Designing a nanobody against Zinc finger SWIM-type containing 7

The target is vertebrate Zinc finger SWIM-type containing 7, possibly a single domain of it.

Target sequence: LFSRLKFVFGSSAIQALDLVDRQSITLISSPSGRRVFQVLGSSGKTYTCLASCHYCSCPAFAFSVLRKSDSLLCKHLLAVYLSQVTGACQQLSVSDEQLTDILLTEAEQ

Starting nanobody, numbered sequentially along the chain: EVQLQASGGGFVQPGGSLRLSCAASGYNFNQFNLGWFRQAPGKEREFVSAINPGRFGDTYYADSVKGRFTISRDNSKNTVYLQMNSLRAEDTATYYCAPYVRTRGGKPYPVDGYWGQGTQVTVSS

Predicted complex (target, then binder):
């Protein structure tokens, strides 16, 4: 199974599995039904992933997925999908106001 | 409903030590990234330290406490600890434990509704 992931996704598979192993993925949901994933990197940087629309806020997603179209996923989005399959994801419920704060203030990074 | 109870505060002189405890009740203890936050009167709540769930238990510290505070986790007791050494007057605050998320700017942000009363730490001569 691991070698199939590495074959399809290369080094991103190793990095994504490490993120899952370290429990770096949090699902944040609110009463309105909005759902956002946060992926915590080793540097303390946080990336926002929207699995519902196949999106991640990281530079690799913007460059390799959107501009060059030579990858389906960045390591963060792959980690999100793997965490869903394995159940290795922290789940937190927040208010709609708190979720809006999370989404709006990340633009200041 | 999950509640996180902070305890272990008290009065201590500068340079002293305290150990805070955060006991969890309810489900999901092993799935929370838990953090310590503090608030002094008239000031905004600030992040102190955090520990991830799972076997690796990655730890994070605010610059103001790095080297003086140590966070640890005991899953058999559903408890997270904060060992505070070399305490200073500016460490005086009410301390809370909570799960947290990050703002888009990366700042830790405690999730409302999970913590109970905090525990007071007073550092004074």
């Amino acid at each position: 199974l691991f070698s199939r992931l590495k074959f399809v996704f290369g080094s991103s598979a190793i990095q994504a599995l490490d993120l899952v192993d370290r429990q770096s993925i949090t699902l944040i949901s609110s009463p309105s039904g909005r759902r956002v994933f946060q992926v915590l990197g080793s540097s303390g940087k946080t990336y926002t992933c929207l699995a519902s629309c196949h999106y991640c806020s990281c530079p690799a997603f913007a460059f390799s997925v959107l501009r060059k179209s030579d990858s389906l996923l960045c390591k963060h989005l792959l980690a999100v999908y793997l965490s869903q399959v394995t159940g290795a994801c922290q789940q937190l419920s927040v208010s709609d106001e708190q979720l809006t704060d999370i989404l709006l203030t990340e633009a200041e990074q | 409903e999950v509640q996180l109870q902070a305890s272990g505060g008290g009065f201590v002189q500068p340079g002293g030590s305290l150990r805070l405890s955060c006991a969890a009740s309810g489900y999901n203890f092993n799935q929370f990234n838990l953090g310590w936050f503090r608030q002094a009167p008239g000031k905004e709540r600030e992040f102190v330290s955090a520990i991830n769930p799972g076997r690796f238990g990655d730890t994070y510290y605010a610059d103001s406490v790095k080297g003086r505070f140590t966070i640890s986790r005991d899953n058999s007791k559903n408890t997270v600890y904060l060992q505070m050494n070399s305490l200073r007057a500016e460490d005086t605050a009410t301390y809370y434990c909570a799960p947290y998320v990050r703002t888009r700017g990366g700042k830790p942000y405690p999730v409302d509704g999970y913590w109970g009363q905090g525990t007071q730490v007073t550092v004074s001569s």

All structures and outcomes here are computed predictions, and none has been checked by experiment.

1. Q: Does the T103→S variant, changed in CDR3, retain less affinity than the starting design? A: No, it is predicted to retain about the same. Binder T103 only grazes target I102, T105 and E106, and serine still grazes T105, so the missing methyl group seems to contribute little. Binder R104 loses its salt bridge to target E106 at no evident cost. The starting design remains the running best.

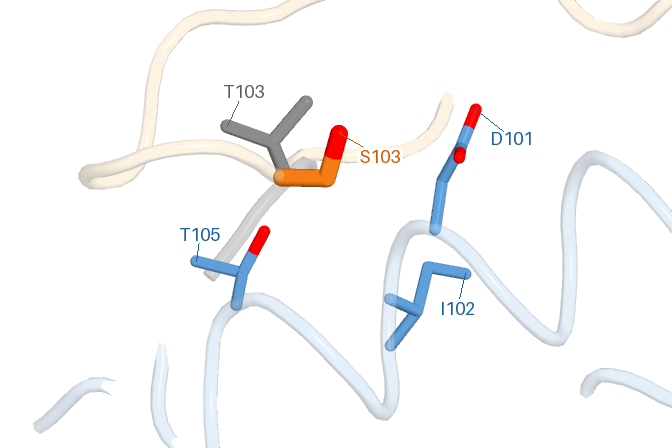
T103→S is shown near target D101, I102 and T105, with the old side chain gray, the new one orange and target residues blue. Each close-up shows one of several predicted models, with close polar atoms joined by dashes; the discussion ignores those that don't recur across predictions.

2. Q: What is P53→H, in CDR2, likely to do to binding? A: Likely enhance it. Proline rests against target Q23, while histidine keeps that contact and adds a hydrogen bond to it. Binder N33 also gains a hydrogen bond to the Q23 backbone, and the backbones of binder T103 and R104 bond to target T46. The benefit may come from these bonds or from releasing proline's constraint on the loop. The change is carried forward.

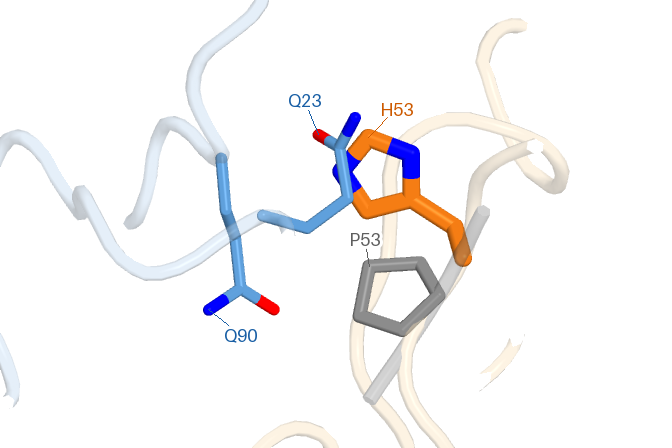
P53→H is shown with target Q23 and Q90.

3. Q: Is it correct to say that G54→A, in CDR2, outperforms the running best? A: Incorrect; it is predicted to underperform. Glycine merely brushes target Q23, whereas alanine presses against both R22 and Q23. However, the backbone hydrogen bonds from binder T103 and R104 to target T46 disappear, suggesting that the added methyl shifts how the nanobody sits. G54 stays.

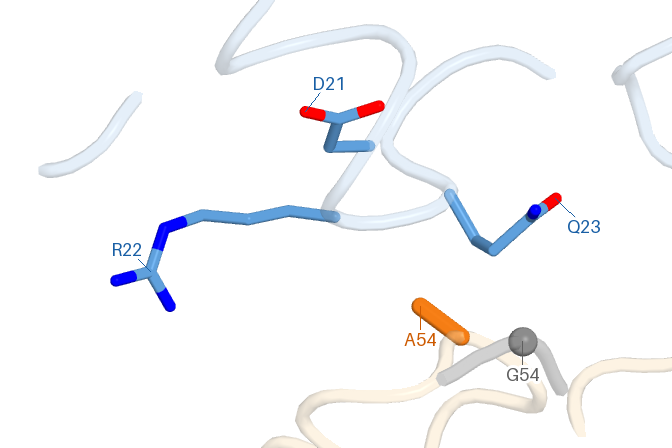
G54→A is shown with target D21, R22 and Q23.

4. Q: Does the H53→G variant, changed in CDR2, retain less affinity than the running best? A: No, it is predicted to hold far more. Glycine gives up histidine's packing and hydrogen bond with target Q23, and binder R104 loses its bond to target T46. In exchange, binder Q31 hydrogen-bonds through its backbone to Q23 and also bonds to the backbone of target G87, while binder R55 and target D21 pair backbone to backbone. A small, flexible residue probably lets its neighbours settle against the target. This variant becomes the running best.

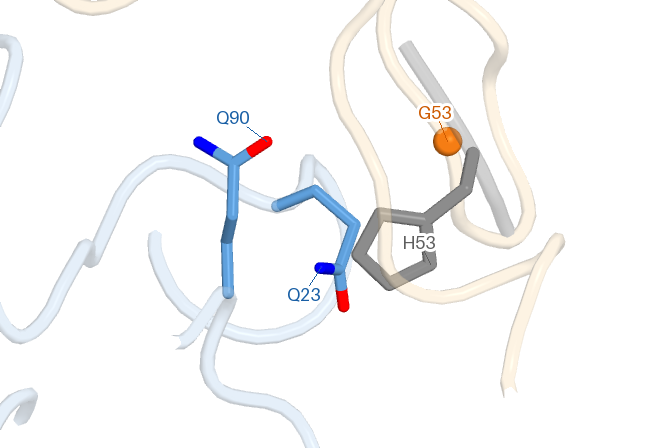
H53→G is shown with target Q23 and Q90.

5. Q: What is D58→Y, in CDR2, likely to do to binding? A: Likely diminish it. Aspartate forms a salt bridge with target R22, and neutral tyrosine can only lie against that arginine. Binder F56 also loses its packing there, and binder R55 its backbone bond to target D21. New hydrogen bonds from binder N52 and R104 apparently cannot make up for these losses. D58 is retained.

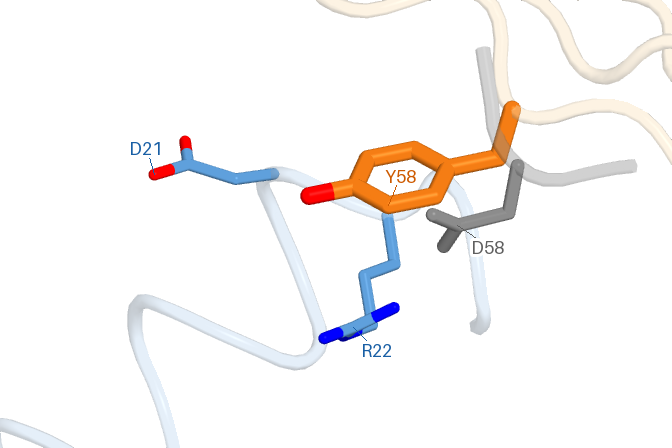
D58→Y is shown with target D21 and R22.

6. Q: Is it correct to say that G54→A, now beside G53 in CDR2, outperforms the running best? A: Incorrect; its modelled binding is weaker. Alanine settles against target Q23, where glycine only skims D21 and Q23, but the backbone bond between binder R55 and target D21 is lost. The loop may need glycine's small size or its wider range of backbone angles. The change is dropped.

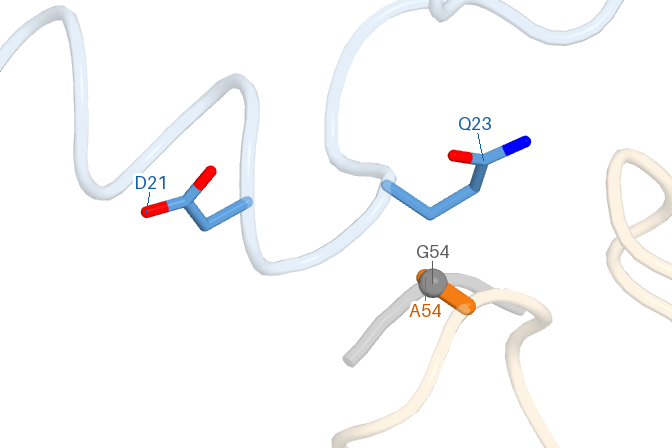
G54→A is shown with target D21 and Q23.

7. Q: Does the Q31→H variant, changed in CDR1, retain less affinity than the running best? A: No, its computed affinity is much the same. Either residue bonds through its backbone to target Q23 and forms a hydrogen bond to the backbone of target G87. Both side chains can donate hydrogen bonds, which plausibly makes them interchangeable here. The running best keeps Q31.

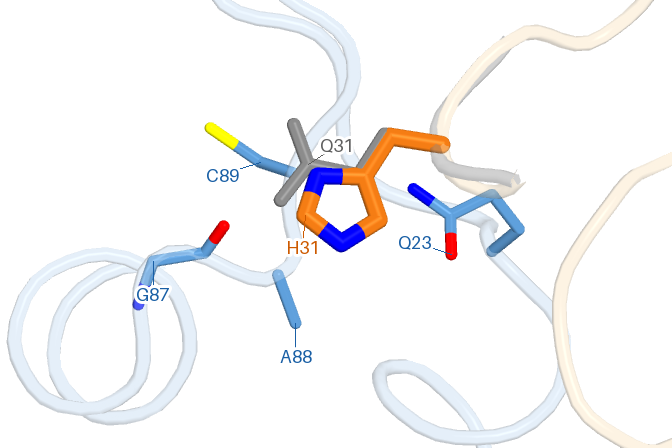
Q31→H is shown with target Q23, G87, A88 and C89.

8. Q: What is F56→Y, in CDR2, likely to do to binding? A: Likely little or nothing. Both aromatic rings lie against D21 and R22 on a target helix. Tyrosine's hydroxyl gains no steady hydrogen bond with the target, so the ring they share appears to do the work. F56 stays.

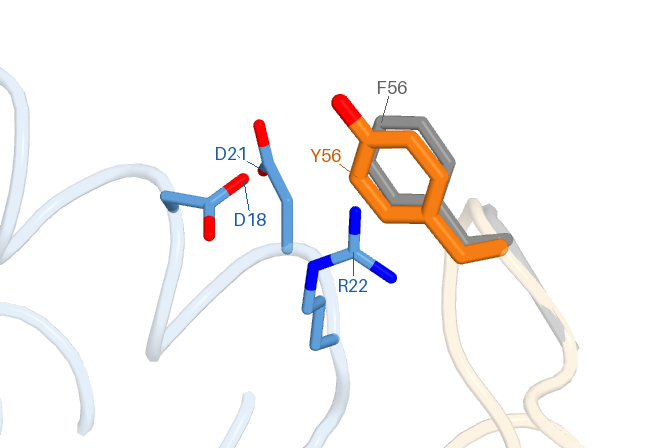
F56→Y is shown with target D18, D21 and R22.

9. Q: Is it correct to say that R55→K, in CDR2, outperforms the running best? A: Incorrect; predicted performance is on par. Lysine preserves the backbone bond to target D21 and adds packing and a salt bridge with it. These gains bring no clear benefit, perhaps because an ion pair must repay the cost of shedding water. R55 is retained.

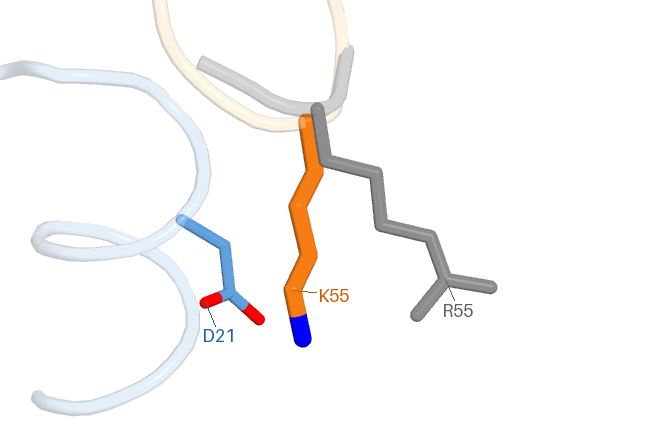
R55→K is shown with target D21.

10. Q: Does the K107→R variant, changed in CDR3, retain less affinity than the running best? A: No, it is expected to retain about as much. Neither side chain makes lasting contact with the target, and the positive charge is conserved, so the interface probably feels little difference. K107 stays.

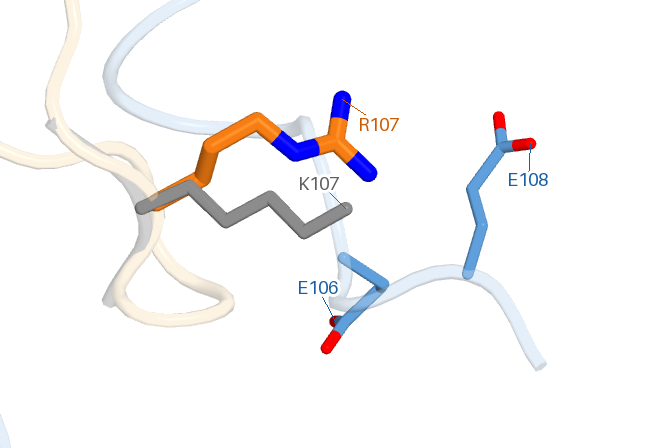
K107→R is shown with target E106 and E108.

11. Q: What is V111→A, in CDR3, likely to do to binding? A: Likely diminish it. Valine covers L92 and V94 on a target strand, which the shorter alanine scarcely reaches. Binder R55, Y100 and V101 also lose contacts with target D21, Q90 and T26, respectively. Binder R104, P110 and D112 gain polar contacts, but these seem a poor substitute for the hydrophobic fit. V111 is kept.

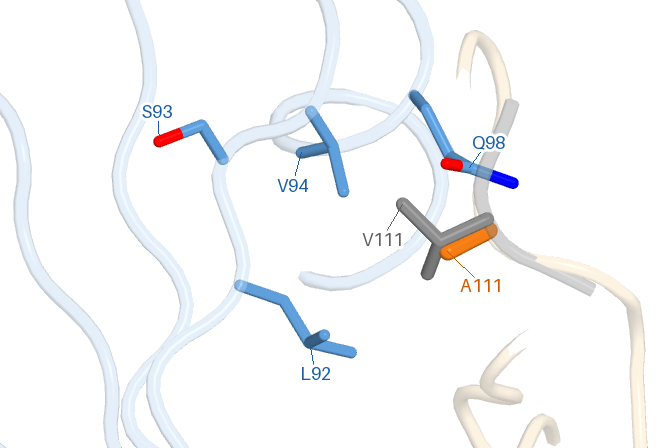
V111→A is shown with target L92, S93, V94 and Q98.

12. Q: Is it correct to say that D58→N, in CDR2, outperforms the running best? A: Incorrect; it is predicted to bind less well. The salt bridge with target R22 dwindles to a glancing touch, and hydrogen bonds from binder R55 to target D21 and binder D112 to target Q98 vanish. Asparagine is nearly aspartate's size but, like tyrosine, is neutral, which points to charge as the feature that matters. D58 stays.

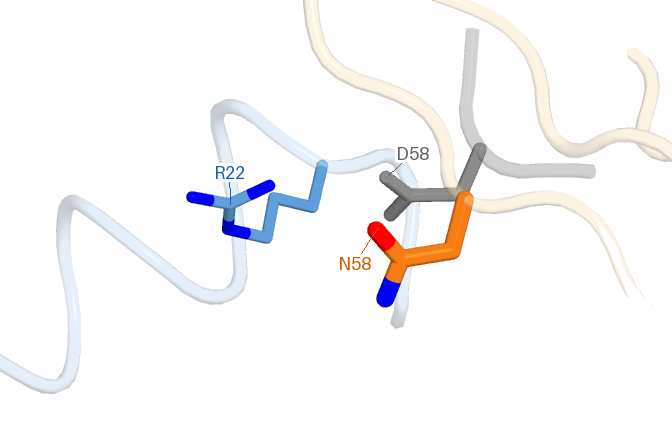
D58→N is shown with target R22.

13. Q: Does the N52→T variant, changed in CDR2, retain less affinity than the running best? A: Yes, it is predicted to retain less. Direct contacts explain little, as asparagine only brushes target R22 and Q23, and threonine R22. Elsewhere, binder R55, Y100 and V101 lose contacts with target D21, Q90 and T26, although the binder P110 backbone gains a bond to target Q98. Threonine's branching near the backbone may reshape the loop. N52 is retained.

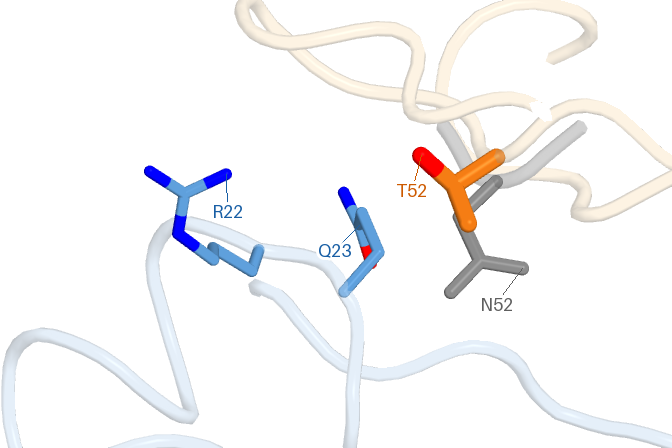
N52→T is shown with target R22 and Q23.

14. Q: What is P99→W, in CDR3, likely to do to binding? A: Likely diminish it greatly. Both residues sit against target L92, but other CDR3 contacts suffer. Binder V101 and R104 lose their packing with target T26 and E106, and binder Y109 loses its hydrogen bond to target D101. Exchanging a compact, rigid ring for a bulky side chain may distort the loop. P99 stays.

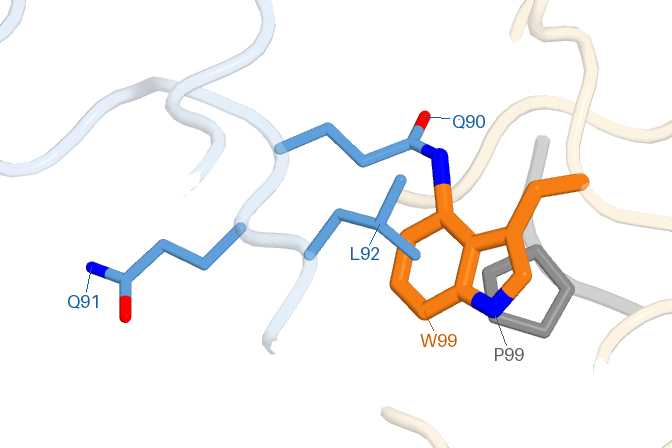
P99→W is shown with target Q90, Q91 and L92.

15. Q: Is it correct to say that G54→N, in CDR2, outperforms the running best? A: Incorrect; its computed binding is weaker. In place of glycine's light contacts, asparagine leans on target R22 and hydrogen-bonds to its backbone. Yet binder R55 loses its backbone bond to target D21, as in step 6. Polar and nonpolar replacements both fare worse, suggesting that the loop's shape depends on glycine. G54 is kept.

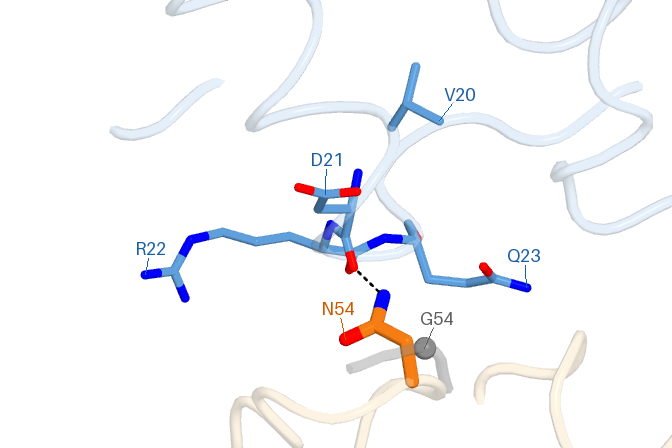
G54→N is shown with target V20, D21, R22 and Q23.

16. Q: Does the P99→I variant, changed in CDR3, retain less affinity than the running best? A: Yes, it is predicted to retain far less. Isoleucine meets target L92 as proline does, but binder V101 loses its packing with target T26, and binder V111 with target L92 and V94. Since isoleucine is much smaller than tryptophan, the shared problem may be the loss of proline's backbone constraint. P99 is retained.

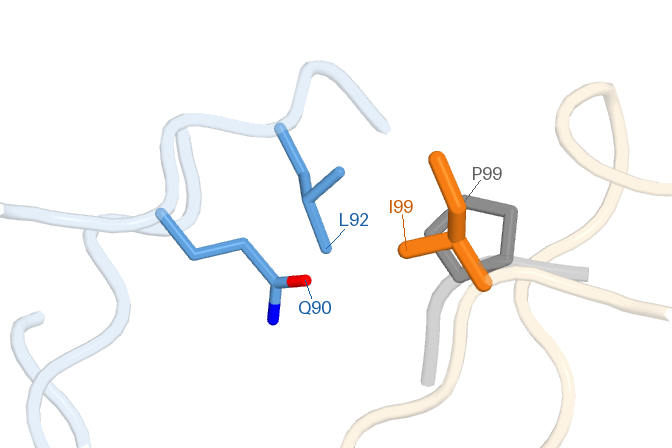
P99→I is shown with target Q90 and L92.

The best design overall comes from step 4 and differs from the start only by P53→G. It is predicted to bind far better than the starting nanobody, with moderate confidence in the modelled interface.

Final sequence: EVQLQASGGGFVQPGGSLRLSCAASGYNFNQFNLGWFRQAPGKEREFVSAINGGRFGDTYYADSVKGRFTISRDNSKNTVYLQMNSLRAEDTATYYCAPYVRTRGGKPYPVDGYWGQGTQVTVSS

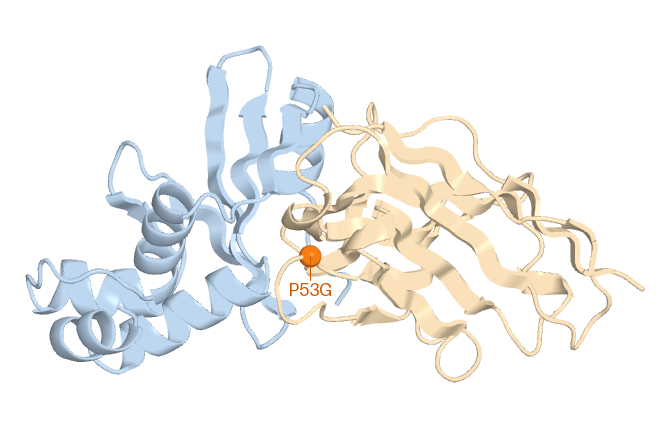
The whole final complex is shown with the target pale blue, the binder pale orange and the P53→G site marked by orange spheres.

The predictions favor a binder whose CDR2 fits closely around target D21, R22 and Q23. Glycine does best among the residues tried at binder positions 53 and 54, alongside asparagine at 52 and negatively charged aspartate at 58. Either F or Y serves at 56, and R or K at 55. In CDR1, Q or H at 31 bonds to the target G87 backbone, while the unvaried F32 and N33 meet target Q90.

In CDR3, the predictions favor proline at 99 against target L92 and hydrophobic valine at 111 over target L92 and V94. Binder V101, R102, R104, Y109, D112 and Y114 extend the modelled interface, though their preferences are untested. The changes to avoid are replacing binder P99, shrinking V111, neutralizing D58, putting threonine at 52 and adding a side chain at 53 or 54, where a new local contact can come at the expense of hydrogen bonds elsewhere.